Fitting a nanobody to a winged helix-turn-helix regulator

This site on a Bacillaceae winged helix-turn-helix transcriptional regulator poses a mixed chemical problem. Aromatic rings lie among polar and charged side chains across several helices and loops, so a binder must cover greasy surface without leaving buried polar groups unpaired. All structures and binding effects here are computed, not measured.

Target sequence: MAHPYENMNKYWTDIYYHLHYEHKEKLTHQTIRILQHIEKTSQTGINELAEKMDVSQNTASEHVKRLMTKKYVRKQRDVVDERKVILTLTELGQEVLYRNTSLDEEKLQAIMEKLEERDQKKILEGLQLLSEAVQHVRPN

Starting nanobody: EVKLVESGGGLVQPGGSLRLSCAASGSIFYLYPMGWYRQTPGKQRDLVADITIDGSAFYGDSVKGRFTISRDNTKNTVYLQMNSLKPEDTAVYYCYGDLFFFREYWGQGTQVTVSS

This is the structural model for those sequences.
């Protein structure tokens, strides 16, 4: 029998494989992580991004250049310290990140509605509990 | 579970060529972006190249024009053709691949040494 946490990875993979949005723009994992970090962290600079991604500053800068060319990210100067450059997501960047990281809600609803209401509630509560528990873990 | 195995590293003269391969095990490789990073001792990893599921490639500035990444989804394999190699390309080259946007896998690395 597989270890229960090993099975959780399998379950997650199965769910995403069947329920993700059809991607019009397919992003690399590294790109998704960069966009997520920028979205979730105020005041993201290139140095902070390089540290977060465990890559050189040159590599982080190359990723940012690619994302700016695609119009997913913009640079602006920090209002308080104009010598600092911060990264923010554009509206297009937010949209593409959402579609690359989310389950398709119509597909999800169709599957969930076939389950008993108590099982729907168990799934939602289980995911909420895990989501809340991970808030104490530093994002990788 | 996805496992990545690199091959093709070695010692080569400046100006020479090598081809790295990275074989992925697992039933859904064709859904995953893949790429190559390299690292010298005491330094952070540098991006070499990555490639999306549908074949769009991106290269680090130091290797653009000299290296080509490609993938063969029928063999679950990604390749890195390295031409016009320089001593600065000496590093351990790591293959990586994503299992969706939340999980990444790394190979054990293959040494590339460019020396006279």
């Amino acid at each position: 029998m597989a270890h229960p946490y090993e099975n959780m990875n399998k379950y997650w993979t199965d769910i995403y494989y069947h329920l993700h949005y059809e991607h019009k723009e397919k992003l690399t994992h590294q790109t998704i992580r960069i966009l997520q970090h920028i979205e979730k962290t105020s005041q993201t600079g290139i140095n902070e991004l390089a540290e977060k991604m465990d890559v050189s500053q040159n590599t982080a800068s190359e990723h940012v250049k690619r994302l700016m060319t695609k119009k997913y990210v913009r640079k602006q100067r920090d209002v308080v310290d104009e010598r600092k450059v911060i990264l923010t997501l554009t509206e297009l960047g937010q949209e593409v990140l959402y579609r690359n990281t989310s389950l398709d809600e119509e597909k999800l609803q169709a599957i969930m509605e076939k389950l008993e209401e108590r099982d729907q509630k168990k799934i939602l509560e289980g995911l909420q509990l895990l989501s809340e528990a991970v808030q104490h873990v530093r994002p990788n | 579970e996805v496992k990545l195995v690199e091959s093709g590293g070695g010692l080569v003269q400046p100006g020479g060529s090598l081809r790295l391969s990275c074989a992925a095990s697992g039933s859904i490789f064709y859904l995953y972006p893949m790429g190559w990073y390299r690292q010298t001792p005491g330094k952070q990893r540098d991006l070499v190249a990555d490639i999306t599921i549908d074949g769009s490639a991106f290269y680090g500035d130091s290797v653009k024009g000299r290296f080509t990444i490609s993938r063969d989804n029928t063999k679950n394999t990604v390749y890195l053709q390295m031409n016009s190699l320089k001593p600065e390309d000496t590093a351990v080259y790591y293959c990586y691949g994503d299992l969706f946007f939340f999980r990444e896998y790394w190979g054990q690395g293959t040494q590339v040494t460019v020396s006279s």

Residues are numbered sequentially along each chain, not by an antibody scheme, and CDR1 to CDR3 are the nanobody's binding loops. Each variant is made from, and compared with, the best design so far, called the parent sequence.

Q: What does I28S+D50Y+F58W+F101Y do? These swaps span all three loops, and the old residues have no assignable contacts because the starting nanobody has no reliable placement on the target.

A: The variant ranks worse and is dropped. Its placement is also uncertain, so contacts cannot explain the result.

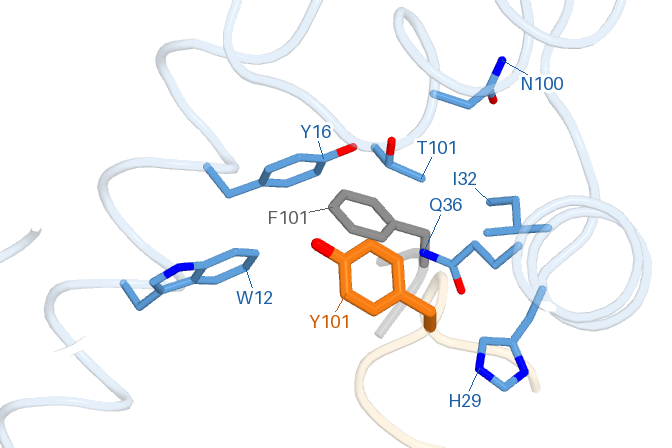
F101Y is shown with the old side chain in gray, the new one in orange, and target residues including Trp12, Tyr16 and His29 in blue. Throughout, dashed lines are the polar contacts of just the one model drawn; some don't hold up in repeat predictions, and the text doesn't count them.

Q: How does R103N fare? It replaces a positive CDR3 arginine, whose partners are unknown, with a shorter, neutral amide.

A: Computed binding goes down, so Arg103 stays. Its length or charge may help, but there is still no dependable model of the complex to show how.

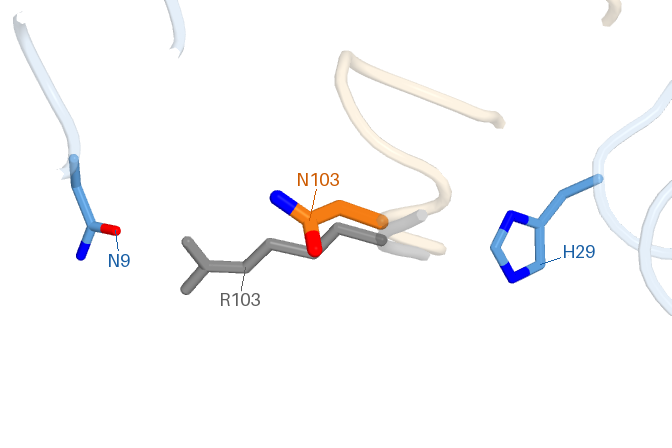
R103N is shown with target Asn9 and His29.

Q: What follows from Y30W+L31T+D54R+F102L? This alters two CDR1 residues, reverses a CDR2 charge and removes a CDR3 ring, all at positions without established contacts.

A: It ranks worse and is set aside. The nanobody remains unplaced, and no swap can be singled out.

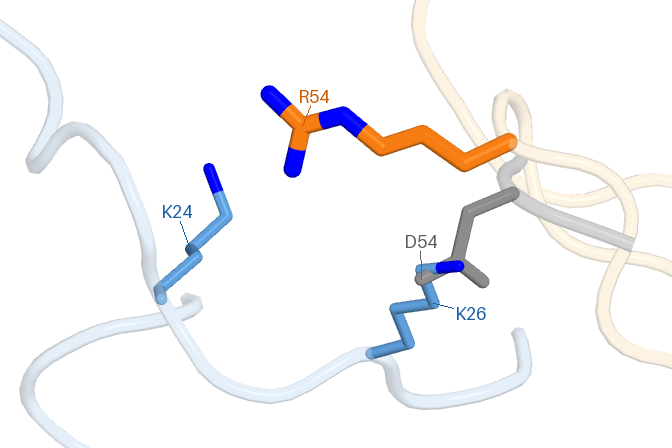
D54R is shown with target Lys24 and Lys26.

Q: What about F102W, which enlarges a CDR3 ring that has no known partner?

A: Computed binding goes up, and this becomes the parent sequence. The nanobody now takes a definite position, with its Trp102 against target Trp12. The broader ring plausibly supplies enough nonpolar contact to favor one arrangement.

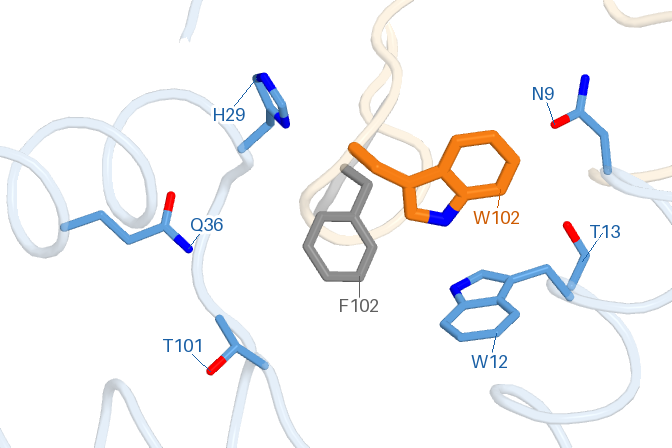
F102W is shown with target residues including Trp12, Thr13 and His29.

Q: What does Y30V+D50Q+I53T do? In CDR1, Tyr30 rests on target Tyr17. In CDR2, Asp50 forms a salt bridge with target Arg66, and Ile53 grazes target Lys26.

A: The variant ranks far worse and is discarded. It no longer docks reliably. Giving up a ring contact and a charge pair together may be responsible, though their effects are not separated.

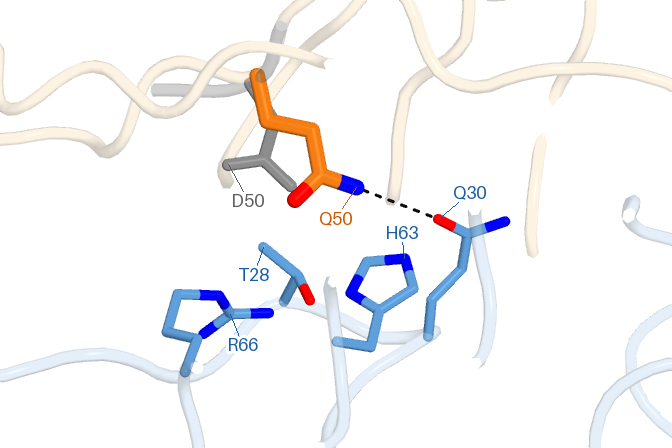
D50Q is shown with target Thr28, Gln30, His63 and Arg66.

Q: How does F29Y+S56T+F101I fare? Binder Phe29 in CDR1 and Ser56 in CDR2 make no lasting contact. In CDR3, Phe101 lies against target Tyr16, Ile32 and Thr101, and its backbone hydrogen-bonds to target His29.

A: It ranks better, and all three swaps carry forward. Tyr29 meets target Thr13 and hydrogen-bonds to target Asp14, a plausible benefit of its added hydroxyl. Ile101 keeps the Tyr16 contact and the backbone bond, Thr56 remains unengaged, and binder Pro33 leaves target Thr28. The credit belongs to the set.

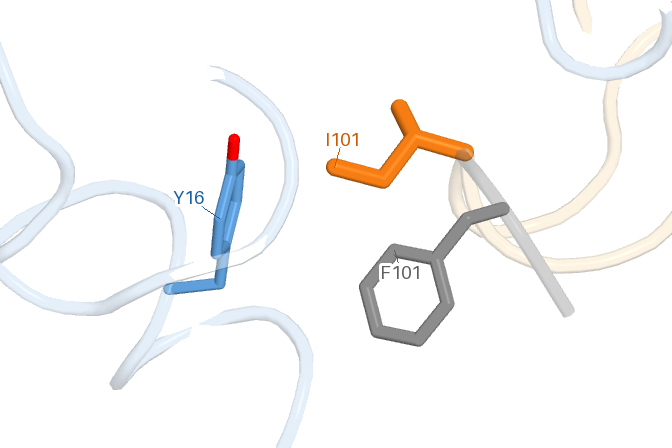
F101I is shown with target Tyr16, the old binder laid onto the new pose.

Q: What follows from T52I+F100W+W102F? In CDR2, Thr52 brushes target Lys26 and Thr28. In CDR3, Phe100 sits on target Thr13, and Trp102 on target Trp12 and Tyr16.

A: Computed binding goes down sharply, leaving the parent sequence unchanged. The variant has no dependable placement. Undoing the helpful F102W swap is one possible cause, but the other two may contribute.

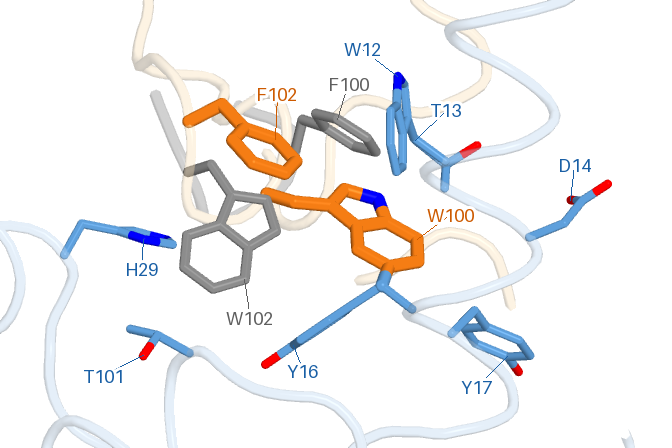
F100W+W102F is shown with target residues including Trp12, Thr13, Tyr16 and Tyr17.

Q: What does E104Q do? Glu104 in CDR3 touches target His29 and forms a salt bridge with target Arg33.

A: The variant ranks far worse and is not kept. Its position on the target becomes uncertain. Glutamine has nearly the shape of glutamate without the charge, so this parent sequence probably depends on the attraction to Arg33.

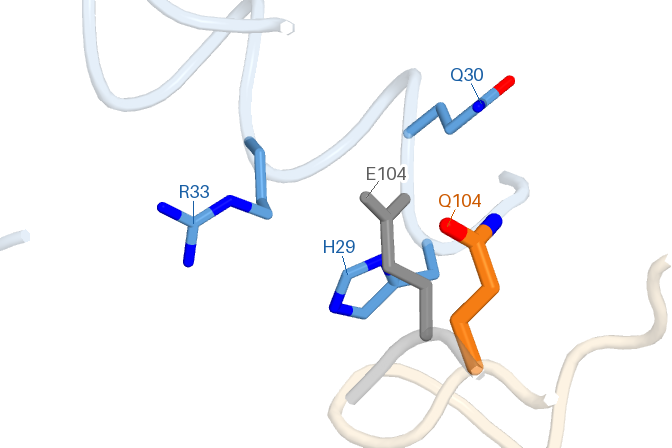
E104Q is shown with target His29, Gln30 and Arg33.

Q: What about F58Y? It adds a hydroxyl to a CDR2 ring that lies against target Glu62 and Arg66.

A: Computed binding goes down steeply, and the swap is dropped. No clear docking remains. The hydroxyl may be hard to accommodate in this arrangement, although the contacts do not show why.

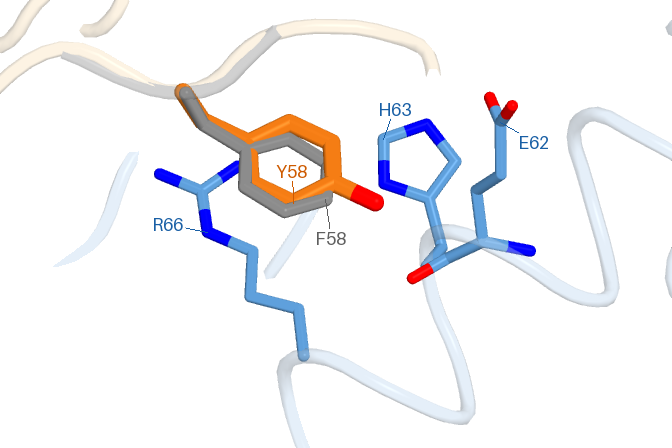
F58Y is shown with target Glu62, His63 and Arg66, the variant laid onto the earlier design's pose.

Q: How does T52I fare alone? Binder Thr52 makes only glancing contact with target Lys26 and Thr28.

A: It ranks far worse, so the parent sequence stands. The complex is again poorly defined. Such light contacts do not explain so large a loss, but the bulkier side chain may not fit its present surroundings.

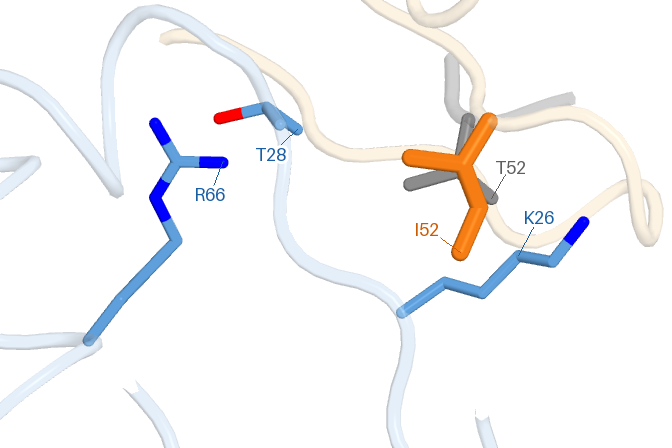
T52I is shown with target Lys26, Thr28 and Arg66.

Q: What follows from P33D+T52I+F58Y+W102F? Pro33 in CDR1 has no stable partner, and binder Thr52 skims target Lys26 and Thr28. Binder Phe58 rests on target Glu62 and Arg66, and binder Trp102 on target Trp12 and Tyr16.

A: Computed binding goes up, and all four swaps enter the parent sequence. Asp33 contacts target Thr28 and His29, hydrogen-bonding to the histidine's backbone and side chain. Ile52 settles against target Lys26 and Thr28. Tyr58 hydrogen-bonds to the backbone of that lysine and touches target Thr28 and Arg66, while Phe102 only grazes target Arg33 and Gln36.

Elsewhere, binder Tyr32 reaches target His29 and binder Asp54 forms a salt bridge with target Lys26. Binder Asp50 loses its bridge to Arg66, and binder Ile101 leaves Tyr16. The interface appears to have shifted, which could explain why T52I and F58Y, each harmful alone, are acceptable here. Asp33 may enable that shift, but it is not tested alone.

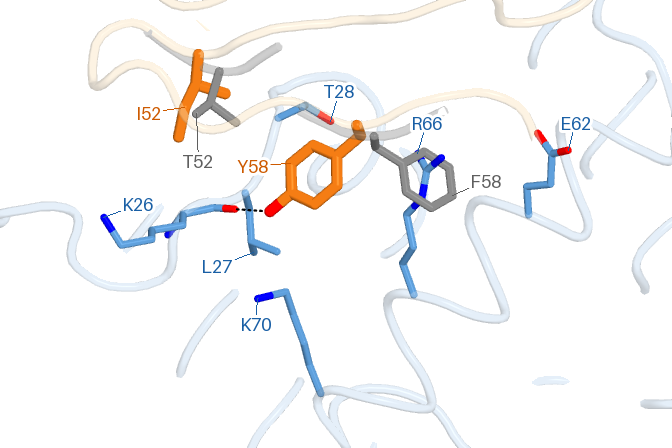
F58Y+T52I is shown with target residues including Lys26, Thr28 and Arg66.

Q: What does L99D+E104Q do in CDR3? Leu99 scarcely reaches target Thr13, while Glu104 lies against target Arg33 in a salt bridge.

A: The variant ranks better, and both swaps are kept. The Asp99 backbone hydrogen-bonds to target His29, and Gln104 hydrogen-bonds to target Gln30 while staying against Arg33. Binder Ile52 gains target Leu27, and binder Ile101 gains target Trp12 and Thr13. Binder Asp33 loses its hold on the His29 side chain, and binder Tyr37 its bond to target His63.

E104Q may be tolerated now because Asp99 preserves the loop's net charge, or because the rearranged interface depends less on the old salt bridge.

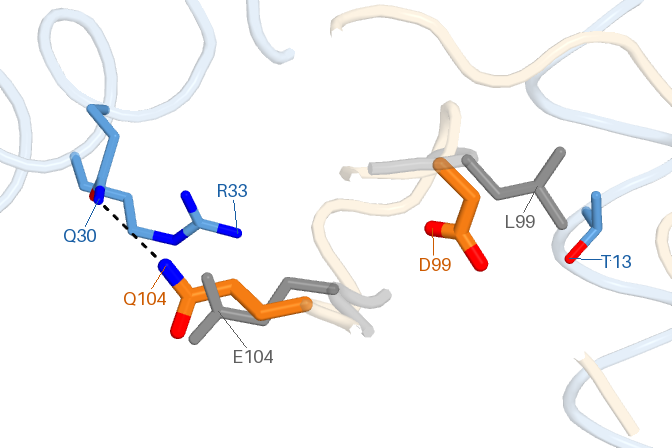
L99D+E104Q is shown with target Thr13, Gln30 and Arg33.

Q: How does F100W fare? Phe100 in CDR3 now lies against target Tyr16, Tyr17 and His20.

A: Computed binding goes up, making this the parent sequence. Trp100 keeps the same partners, and binder Arg103 gains contact with target Asn9. The larger ring probably covers this aromatic patch more fully. When the swap appeared in an earlier, losing combination, the parent's Phe100 faced target Thr13 instead.

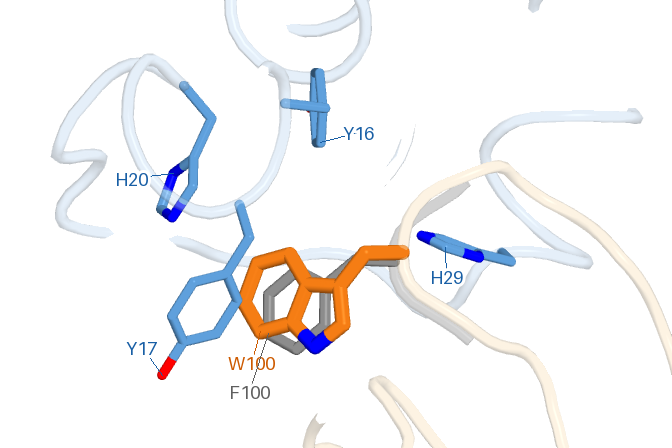
F100W is shown with target Tyr16, Tyr17, His20 and His29.

Q: What about D33L+I101W+F102L? Binder Asp33 touches target Thr28 and hydrogen-bonds to the backbone of target His29. Binder Ile101 covers target Asn9, Trp12 and Thr13. Binder Phe102 sits on target His29 and Ile32, with its backbone bonded to target Arg33.

A: This ranks far worse and is discarded. No reliable placement survives. Leucine cannot make the aspartate's hydrogen bond, tryptophan may crowd position 101, and position 102 loses its ring. Any of these could contribute.

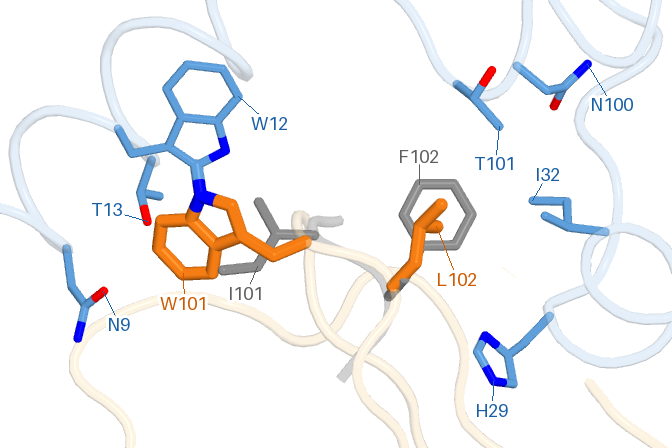
I101W+F102L is shown with target residues including Trp12, Thr13, His29 and Ile32.

Q: What does F102G do? It removes the CDR3 ring that rests on target His29 and Ile32.

A: Computed binding goes down, so Phe102 stays. Glycine keeps the backbone bond to target Arg33 but loses the side-chain contacts. Binder Gln44 gains a hydrogen bond to target Asp54, while binder Asp46 and Asp98 lose theirs to target Thr59 and His29, respectively. Less buried surface and a looser loop are likely costs.

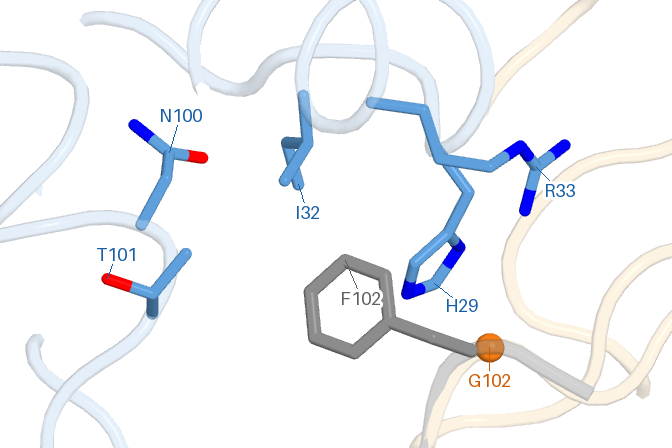
F102G is shown with target residues including His29, Ile32 and Arg33.

Q: What follows from W100P+I101L? Binder Trp100 covers target Tyr16, Tyr17 and His20, and its neighbor Ile101 meets target Asn9, Trp12 and Thr13.

A: The variant ranks far worse and is dropped. Pro100 touches only Thr13, while Leu101 retains Asn9 and Trp12. Binder Tyr30 and Asp33 pick up contacts with target Tyr17 and His29, but binder Ile28, Tyr29 and Tyr37 lose contacts with target Lys10, Asp14 and Gln30, respectively. Removing the large ring is a plausible cause, though proline may also reshape the loop and the leucine's effect is not isolated.

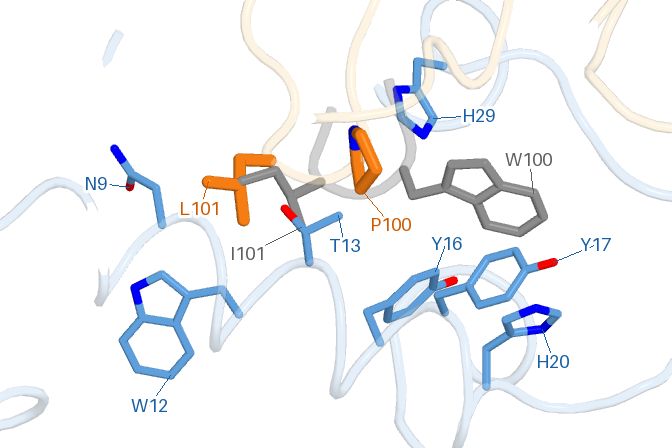
W100P+I101L is shown with target residues including Trp12, Thr13, Tyr16, Tyr17 and His20.

The best design overall carries F29Y+P33D+T52I+S56T+F58Y+L99D+F100W+F101I+E104Q. It ranks far better than the start, and its interface is predicted with confidence.

Final sequence: EVKLVESGGGLVQPGGSLRLSCAASGSIYYLYDMGWYRQTPGKQRDLVADIIIDGTAYYGDSVKGRFTISRDNTKNTVYLQMNSLKPEDTAVYYCYGDDWIFRQYWGQGTQVTVSS

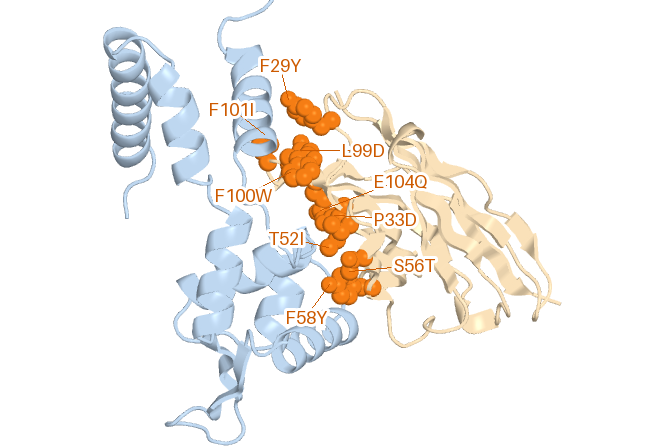
The whole final complex is shown with the target in pale blue, the binder in pale orange, and side chains that differ from the start as orange spheres.

Against this target, the predictions favor a hydrophobic stretch in CDR3: tryptophan at 100 for target Tyr16, Tyr17 and His20, isoleucine at 101 beside target Trp12, and an aromatic ring at 102 over target His29 and Ile32. Single swaps support the choices at 100 and 102.

They also favor polar partners around that stretch. Binder Asp33, Asp98 and the backbone of Asp99 hydrogen-bond to target His29, and Asp98 pairs with target Arg33. Binder Tyr29 and Gln104 bond to target Asp14 and Gln30, respectively. In CDR2, Ile52 and Tyr58 supply nonpolar surface around target Thr28, while framework residues 44 to 47 meet target Val55, Ser56 and Thr59. These preferences rest on modelled contacts and grouped swaps, so they are less certain.

The predictions disfavor stripping the rings from binder positions 100 or 102, and they caution against removing a charged or hydrogen-bonding group without a replacement. Context matters too: T52I, F58Y and E104Q each sharply lower computed binding alone, yet all belong to the best design, having arrived alongside other swaps.